Substitutions in a nanobody directed at a Hondaea fermentalgiana protein

A tyrosine on a loop of the target is the most distinctive residue of this site, with a short strand on one side and a leucine on the other. The target is nucleotide-binding oligomerization domain-containing protein 1 from Hondaea fermentalgiana, possibly a single domain of it. All structures and effects on binding here are computed estimates, presumably reasonable but not measured.

Target sequence: MMSDEDELNLLIEAIKNGETETSLYLNNIGDEGATALANALANNASLQTLSLSYNIIGDEGATALANALASNESLQTLK

Starting nanobody (VHH) sequence: QVQLVESGGGLVQAGGSLRLSCAASRRTGKILKMAWFRQAPGKEREFVAKIRWESGSTTYGDSVKGRFTISRDNAEYLVYLQMDSLKPEDTAVYYCAALVLLKSGRGYYLNDYWGQGTQVTVSS

Predicted starting complex, target first:
Amino acid sequence: MMSDEDELNLLIEAIKNGETETSLYLNNIGDEGATALANALANNASLQTLSLSYNIIGDEGATALANALASNESLQTLK
Amino acid sequence: QVQLVESGGGLVQAGGSLRLSCAASRRTGKILKMAWFRQAPGKEREFVAKIRWESGSTTYGDSVKGRFTISRDNAEYLVYLQMDSLKPEDTAVYYCAALVLLKSGRGYYLNDYWGQGTQVTVSS
Repeated sequence: MMSDEDELNLLIEAIKNGETETSLYLNNIGDEGATALANALANNASLQTLSLSYNIIGDEGATALANALASNESLQTLK
Repeated sequence: QVQLVESGGGLVQAGGSLRLSCAASRRTGKILKMAWFRQAPGKEREFVAKIRWESGSTTYGDSVKGRFTISRDNAEYLVYLQMDSLKPEDTAVYYCAALVLLKSGRGYYLNDYWGQGTQVTVSS
């Protein structure tokens, strides 16, 4: 049985493992979850497409993601 | 890869009912949740309802609570949206979506899939 946290962990692990495309929707990611995702994106050189539409992301989490995306050089499509 | 096909849309008078269906073909991966979204002309696509596949747990958008019911048939890979007490404001294209757990040579990952949509028109 999958929780929002389990889904987010799968997303983060997919990024760490070098997937080129992954997505997540309708997840209460929150500030802590978004910060973890931001850290994975900041260190990633493989992900080209990420869809995060319709998630709940806190204000601090959104800032962390924006900062990670500014330094990320591999991502070509963000939704 | 999952293919989603919606059906059941049409024209109905205000106060009426419709039932939408979405068929998901199983190709690879495991469906984790399915959802209905809708988009009215000139508006952003909005969340309507979701169901977690394994548990059957449901969540609804505020504008449809108490009027719409999402359900699923696990064995047939079908999801339904029962729409009661319809209002002209419910007029939209309704989309079915799925979040799917997939496996590659690198491990597990998630992707989303969307149907083409079905038109619902509610006349006053």

Numbering is sequential along each chain and follows no antibody scheme. The tyrosine is target Y25, contacted by binder K33, A97, A98, L99 and D112. The binder's CDR3 also runs along the target's E21–S23 strand, while its K33 and R52 form salt bridges with target E7. Each round alters the parent sequence, meaning the best design so far, and is judged against it.

Round 1. The binder is changed in CDR3 by A to Y at position 98, R to Y at 106 and L to N at 110, and a large impairment of binding is predicted. In the parent, the A98 backbone hydrogen-bonds to target Y25, R106 lies against target N17, G18 and E19, and L110 touches target E7 and L10. The variant has no reliable pose. Added bulk, lost charge or lost hydrophobic contact could each be responsible.

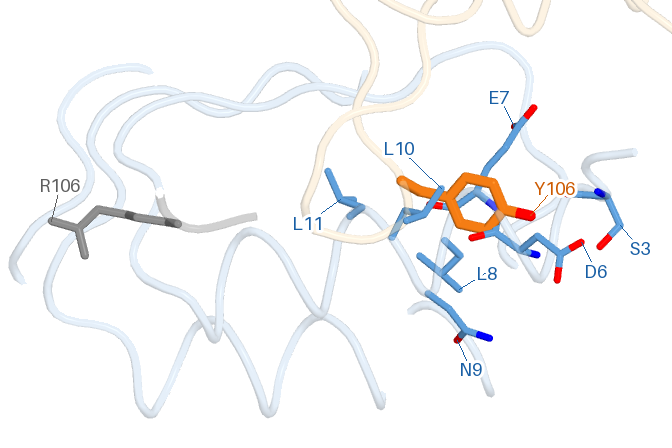
R to Y at position 106, overlaid on the parent's pose near target E7 and L10, with the old side chain gray, the new one orange and target residues blue. Here and below, any dashes link polar atoms that lie close in one sampled model; only those that persist from model to model count as bonds in the text.

Round 2. With G to P at position 107, Y to V at 108 and Y to L at 109, the predicted grip on the target is far looser. Parent Y109 rests on target E19, which G107 only brushes, and Y108 grazes target L10 and A14. The variant cannot be placed with confidence. Stiffening CDR3 while removing its aromatic rings may distort the loop.

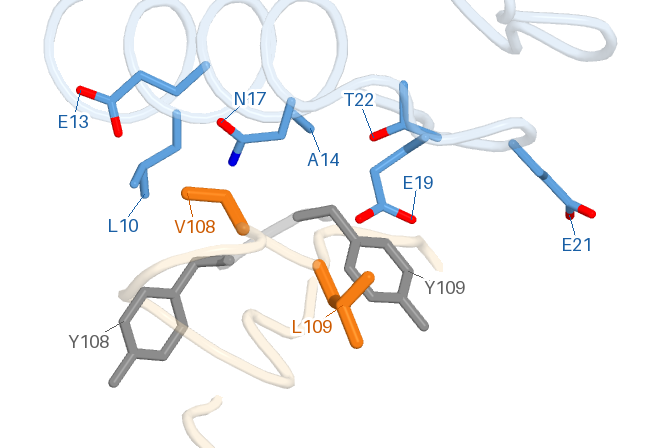
Y to V at position 108 and Y to L at 109, near target L10, A14 and E19.

Round 3. On E to D at position 54, predicted binding is essentially unaffected, and the parent is retained. Neither acid makes lasting contact from this CDR2 position, which may explain why shortening it matters little. Elsewhere, binder R45 leaves target Y54 and binder N111 loses its hydrogen bond to target E21, at no evident net cost.

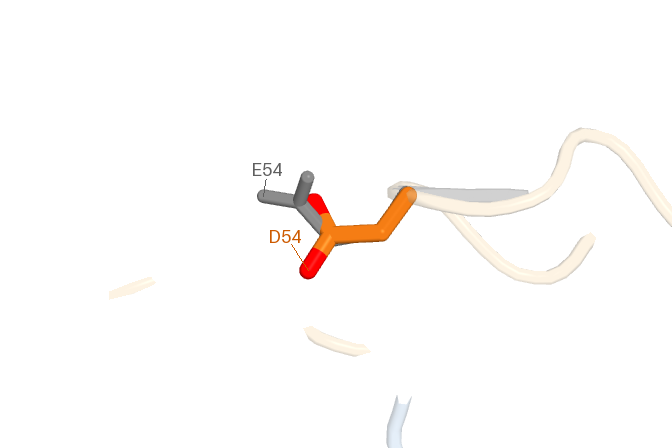
E to D at position 54, with no target residue near enough to draw.

Round 4. The substitution N to L at position 111 brings a predicted enhancement of binding and enters the parent sequence. The asparagine hydrogen-bonds to target E21 and S23, whereas leucine lies against E21 and T22. Exposed hydrogen bonds compete with water and often yield little, so nonpolar contact along this strand may be worth more.

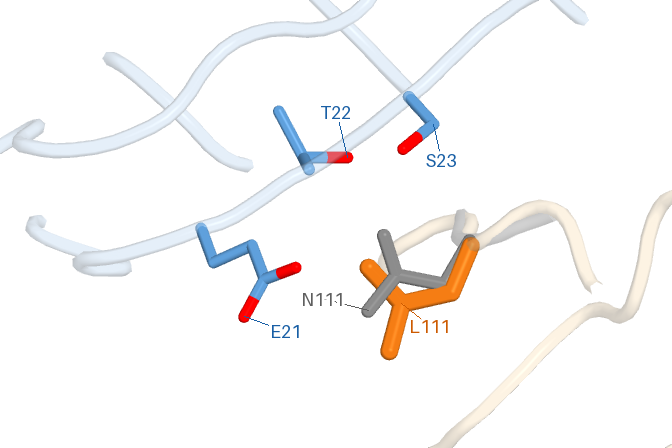
N to L at position 111, beside target E21, T22 and S23.

Round 5. The variant with D in place of L at position 32 has a far looser predicted grip. In the parent, this CDR1 leucine leans on target M2. Aspartate puts a negative charge near target E7, which might be unfavorable in this sequence, but no dependable pose emerges and the cause remains unresolved.

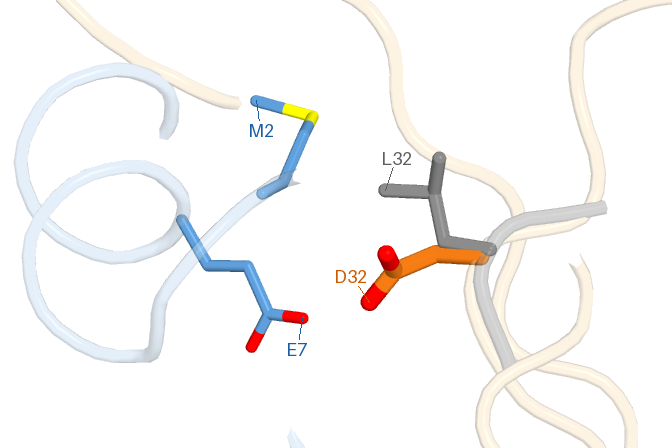
L to D at position 32, overlaid on the parent's pose near target M2 and E7.

Round 6. On Y to I at position 108, predicted binding suffers severely, and no convincing pose is found. The tyrosine makes only glancing contact with target L10 and A14, too little to explain the result. Its ring may instead support the shape of CDR3 in a way that a branched aliphatic side chain cannot.

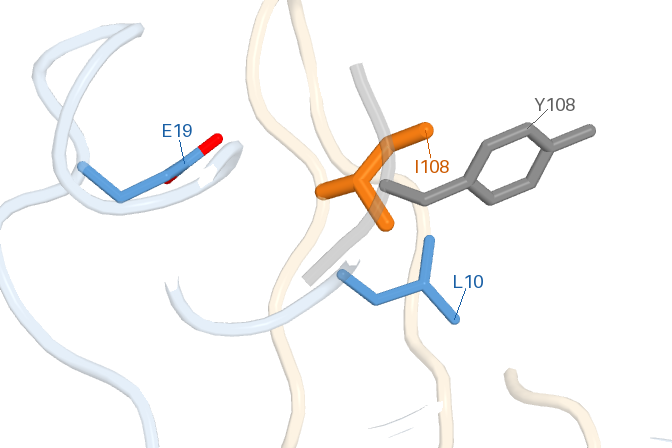
Y to I at position 108, overlaid on the parent's pose near target L10 and E19.

Round 7. The binder is changed by D to S at position 112, and a large predicted impairment follows. Parent D112, near the end of CDR3, hydrogen-bonds to target S23 and sits against S23 and Y25. The variant lacks a trustworthy pose. Serine can also form hydrogen bonds, but may lack the reach or charge suited to this spot.

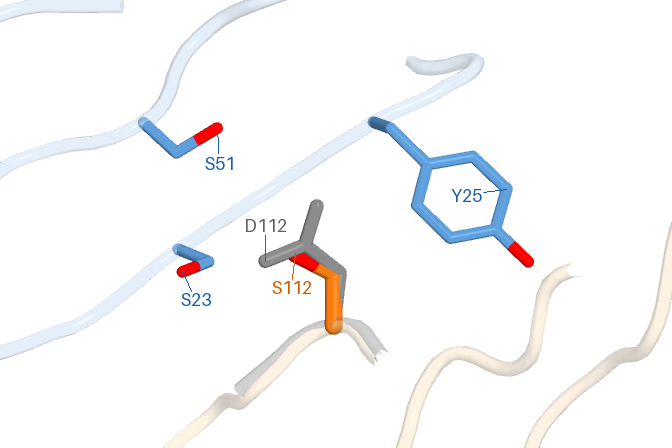
D to S at position 112, overlaid on the parent's pose near target S23, Y25 and S51.

Round 8. With R to G at position 106, the modelled grip is much looser. The arginine covers target N17, G18 and E19, and its backbone hydrogen-bonds to N17. The glycine variant settles into no clear pose. It plausibly misses both a long cationic side chain beside an acidic loop and the backbone restraint that glycine lacks.

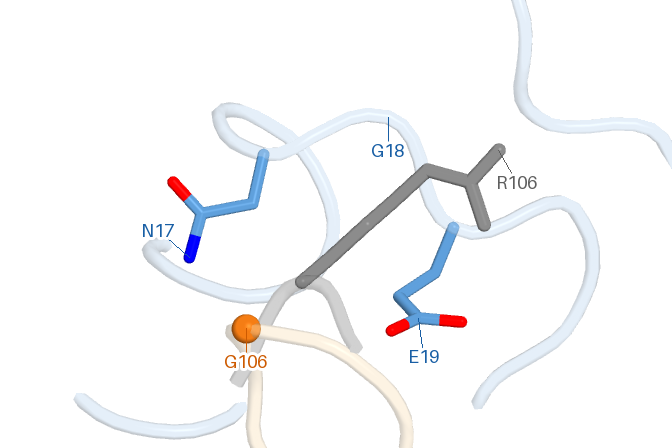
R to G at position 106, overlaid on the parent's pose near target N17, G18 and E19.

Round 9. On L to D at position 32, L to E at 102 and L to K at 111, predicted binding improves, and all three are carried forward. Binder D32 keeps the contact with target M2 and also touches E7, despite their like charges. Position 102 in CDR3 stays clear of the target. Binder K111 rests on target E21, where a positive charge may help, but loses leucine's contact with T22. No substitution can be credited individually. Since D32 fares badly alone in round 5, its effect appears to depend on the surrounding sequence.

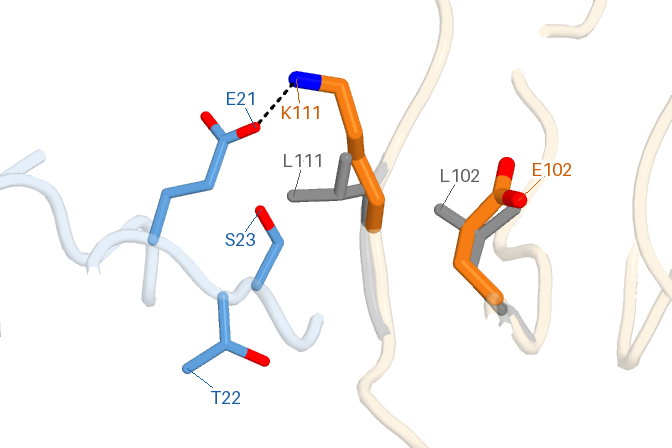
L to K at position 111 and L to E at 102, with target E21, T22 and S23.

Round 10. The changes M to Y at position 34, S to V at 55 and D to Q at 112 bring a predicted impairment. Binder position 34 in CDR1 still skims target Y25, and 55 in CDR2 still touches target M1. Q112 stays against target S23 and Y25 but hydrogen-bonds to S51 instead of S23. Binder A35 gains contact with Y25, and R45 leaves target Y54. A preference for aspartate at 112 would agree with round 7, but is not isolated here.

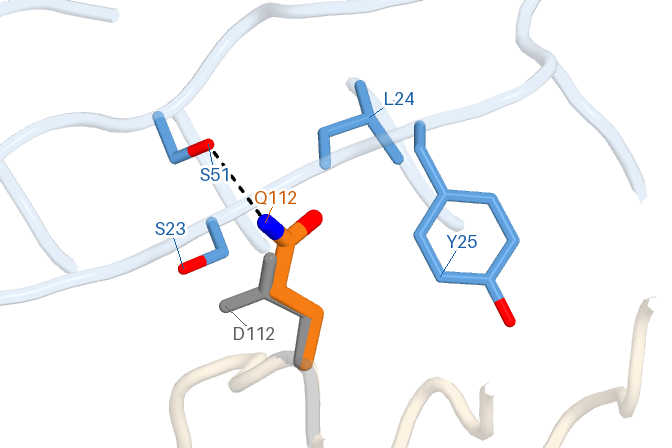
D to Q at position 112, beside target S23, Y25 and S51.

Round 11. With S to G at position 55, K to E at 103 and G to P at 105, the predicted grip is tighter, and this variant becomes the parent. Binder G55 retains only faint contact with target M1, and CDR3 positions 103 and 105 have no persistent contact before or after. The contacts therefore do not explain the gain. Proline may preorganize the loop, but its contribution cannot be separated from the others.

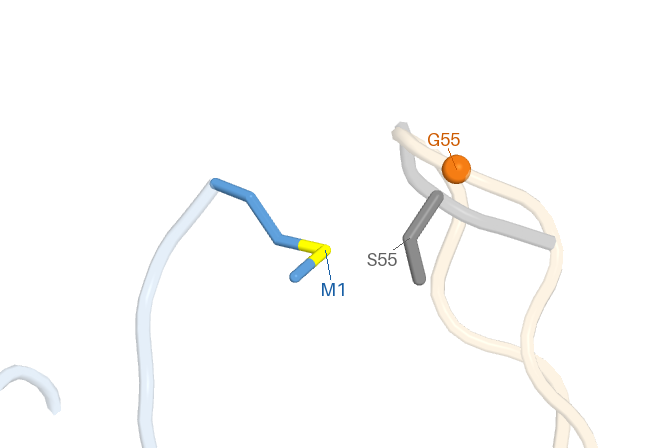
S to G at position 55, next to target M1.

Round 12. On V replacing L at position 99, predicted binding suffers heavily. This CDR3 leucine spans target S23, L24 and Y25, with a backbone hydrogen bond to Y25, while valine keeps only the packing against Y25. Binder K33 stops packing on Y25, A97 loses its hydrogen bond there, and W114 leaves target Y54. New hydrogen bonds from binder R45, K50 and D112 do not compensate. Leucine's extra length appears to seat the center of the interface.

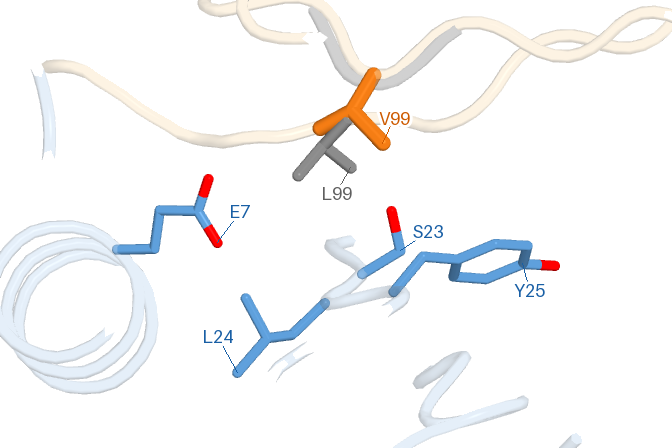
L to V at position 99, among target E7, S23, L24 and Y25.

Round 13. The binder is changed by R to K at position 106, Y to S at 108 and Y to D at 109, with a large impairment predicted. In this parent, R106 forms a salt bridge with target E19, Y109 lies against E19, and Y108 lightly touches target L10 and A14. No credible pose remains. Lysine preserves the charge, but D109 could repel E19, and the loss of Y108 might suffice, judging by round 6.

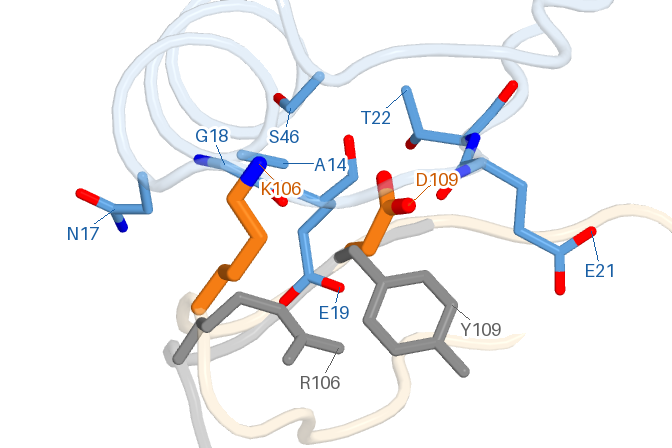
R to K at position 106 and Y to D at 109, overlaid on the parent's pose near target N17, G18 and E19.

Round 14. The variant with A to E at position 98 has a looser predicted grip. Its backbone hydrogen bond to target Y25 persists, and binder D112 gains one to target S51, so the contacts do not account for the decline. A larger, charged side chain may be awkward at the base of CDR3.

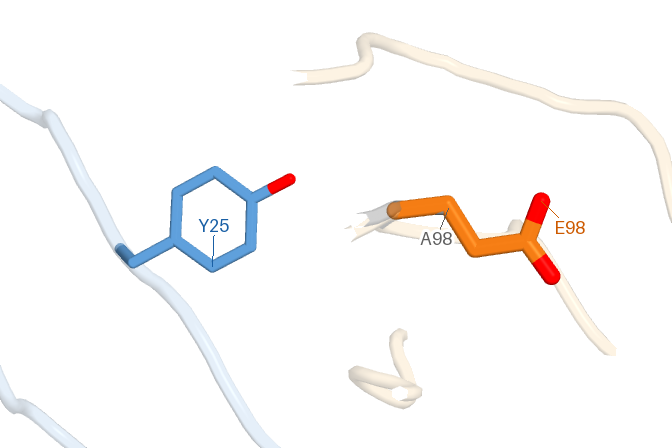
A to E at position 98, beside target Y25.

Round 15. On K to L at position 50, predicted binding is about unchanged, and the parent stands. Both side chains lie against target L26 from CDR2, suggesting that lysine serves here mainly through its hydrocarbon stem. Binder E54 loses a hydrogen bond to the target M1 backbone without apparent net effect.

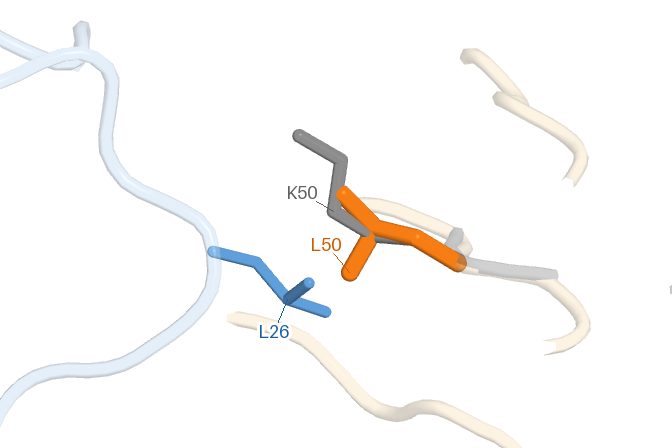
K to L at position 50, beside target L26.

Round 16. The changes A to F at position 97, Y to D at 108 and Y to F at 109 give a large predicted impairment, and the pose shifts. Binder A97 touches and hydrogen-bonds to target Y25, whereas F97 meets target L26 and Y54. D108 and F109 lose their contacts, and binder D32 and R45 leave target M2 and Y54. Binder K33 moves its packing from Y25 to L26, F47 reaches target I56, and K50 pairs with target D4. Phenylalanine may be too bulky beside Y25, although the loss of Y108 confounds this reading.

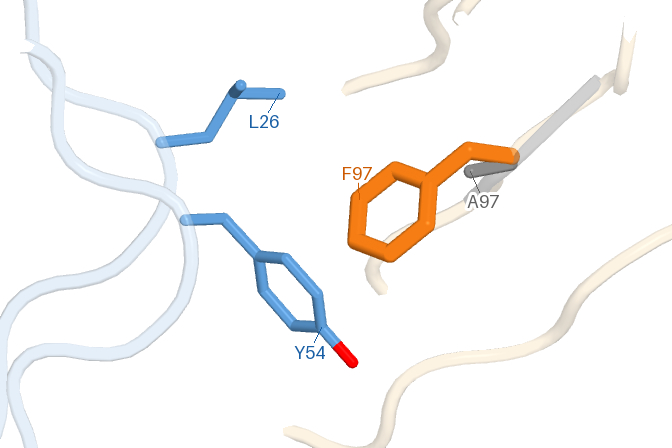
A to F at position 97, with the old binder overlaid on the new pose near target L26 and Y54.

Round 17. With L to S at position 110, the predicted grip is looser. The binder's backbone hydrogen bonds to target T22 and S23 survive, and serine adds one to the S23 backbone, but leucine's contact with target E7 disappears. Binder L99 loses its packing on S23, and L101 moves from target L10 to M2. Hydrophobic bulk here seems to keep neighboring CDR3 residues in place.

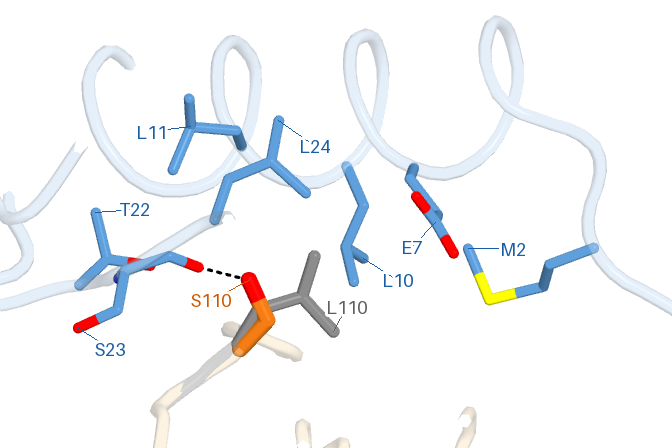
L to S at position 110, near target E7, L10, T22 and S23.

The best design is the parent established in round 11, carrying D32, G55, E102, E103, P105 and K111. Its interface is modelled with confidence, and it is predicted to bind far better than the starting design.

Final sequence: QVQLVESGGGLVQAGGSLRLSCAASRRTGKIDKMAWFRQAPGKEREFVAKIRWEGGSTTYGDSVKGRFTISRDNAEYLVYLQMDSLKPEDTAVYYCAALVLEESPRGYYLKDYWGQGTQVTVSS

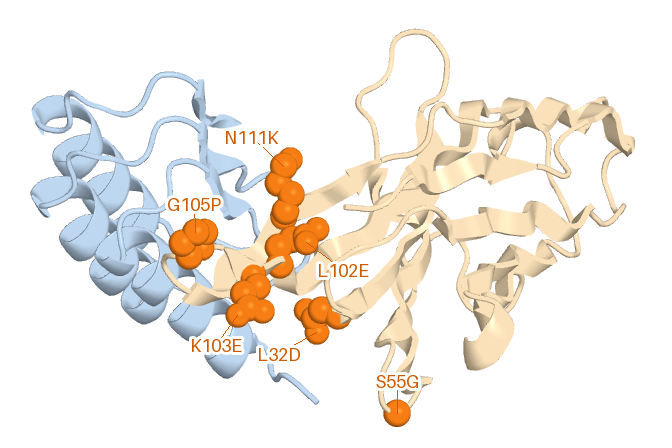
The final complex, with the target pale blue, the binder pale orange and side chains that differ from the start as orange spheres.

Against this target, the predictions favor a CDR3 that fits closely around target Y25 and pairs with the adjoining strand. That means leucine at binder positions 99 and 110, aspartate at 112, and alanine at 98 and probably 97. At the binder's periphery they favor R106 beside target E19, tyrosine at 108 despite its sparse contacts, and leucine or, in the final combination, lysine at 111 against target E21. Target L26 accepts either lysine or leucine at binder position 50.

Other modelled contacts are never tested directly. Binder K33 and R52 supply positive charge to target E7, with R52 also reaching D4, and framework F37, R45, F47 and W114 cover the patch formed by target L26 and Y54. Binder Y109 is changed only alongside Y108, so its own importance is uncertain.

The predictions argue against shortening the side chains at binder positions 99, 106, 110 and 112, putting glutamate at 98, or replacing Y108. An extra hydrogen bond does not reliably repay lost packing. The more promising room for change lies at position 111 and at CDR3 positions 102, 103 and 105, which make no lasting target contact, although those three are favored only within combinations.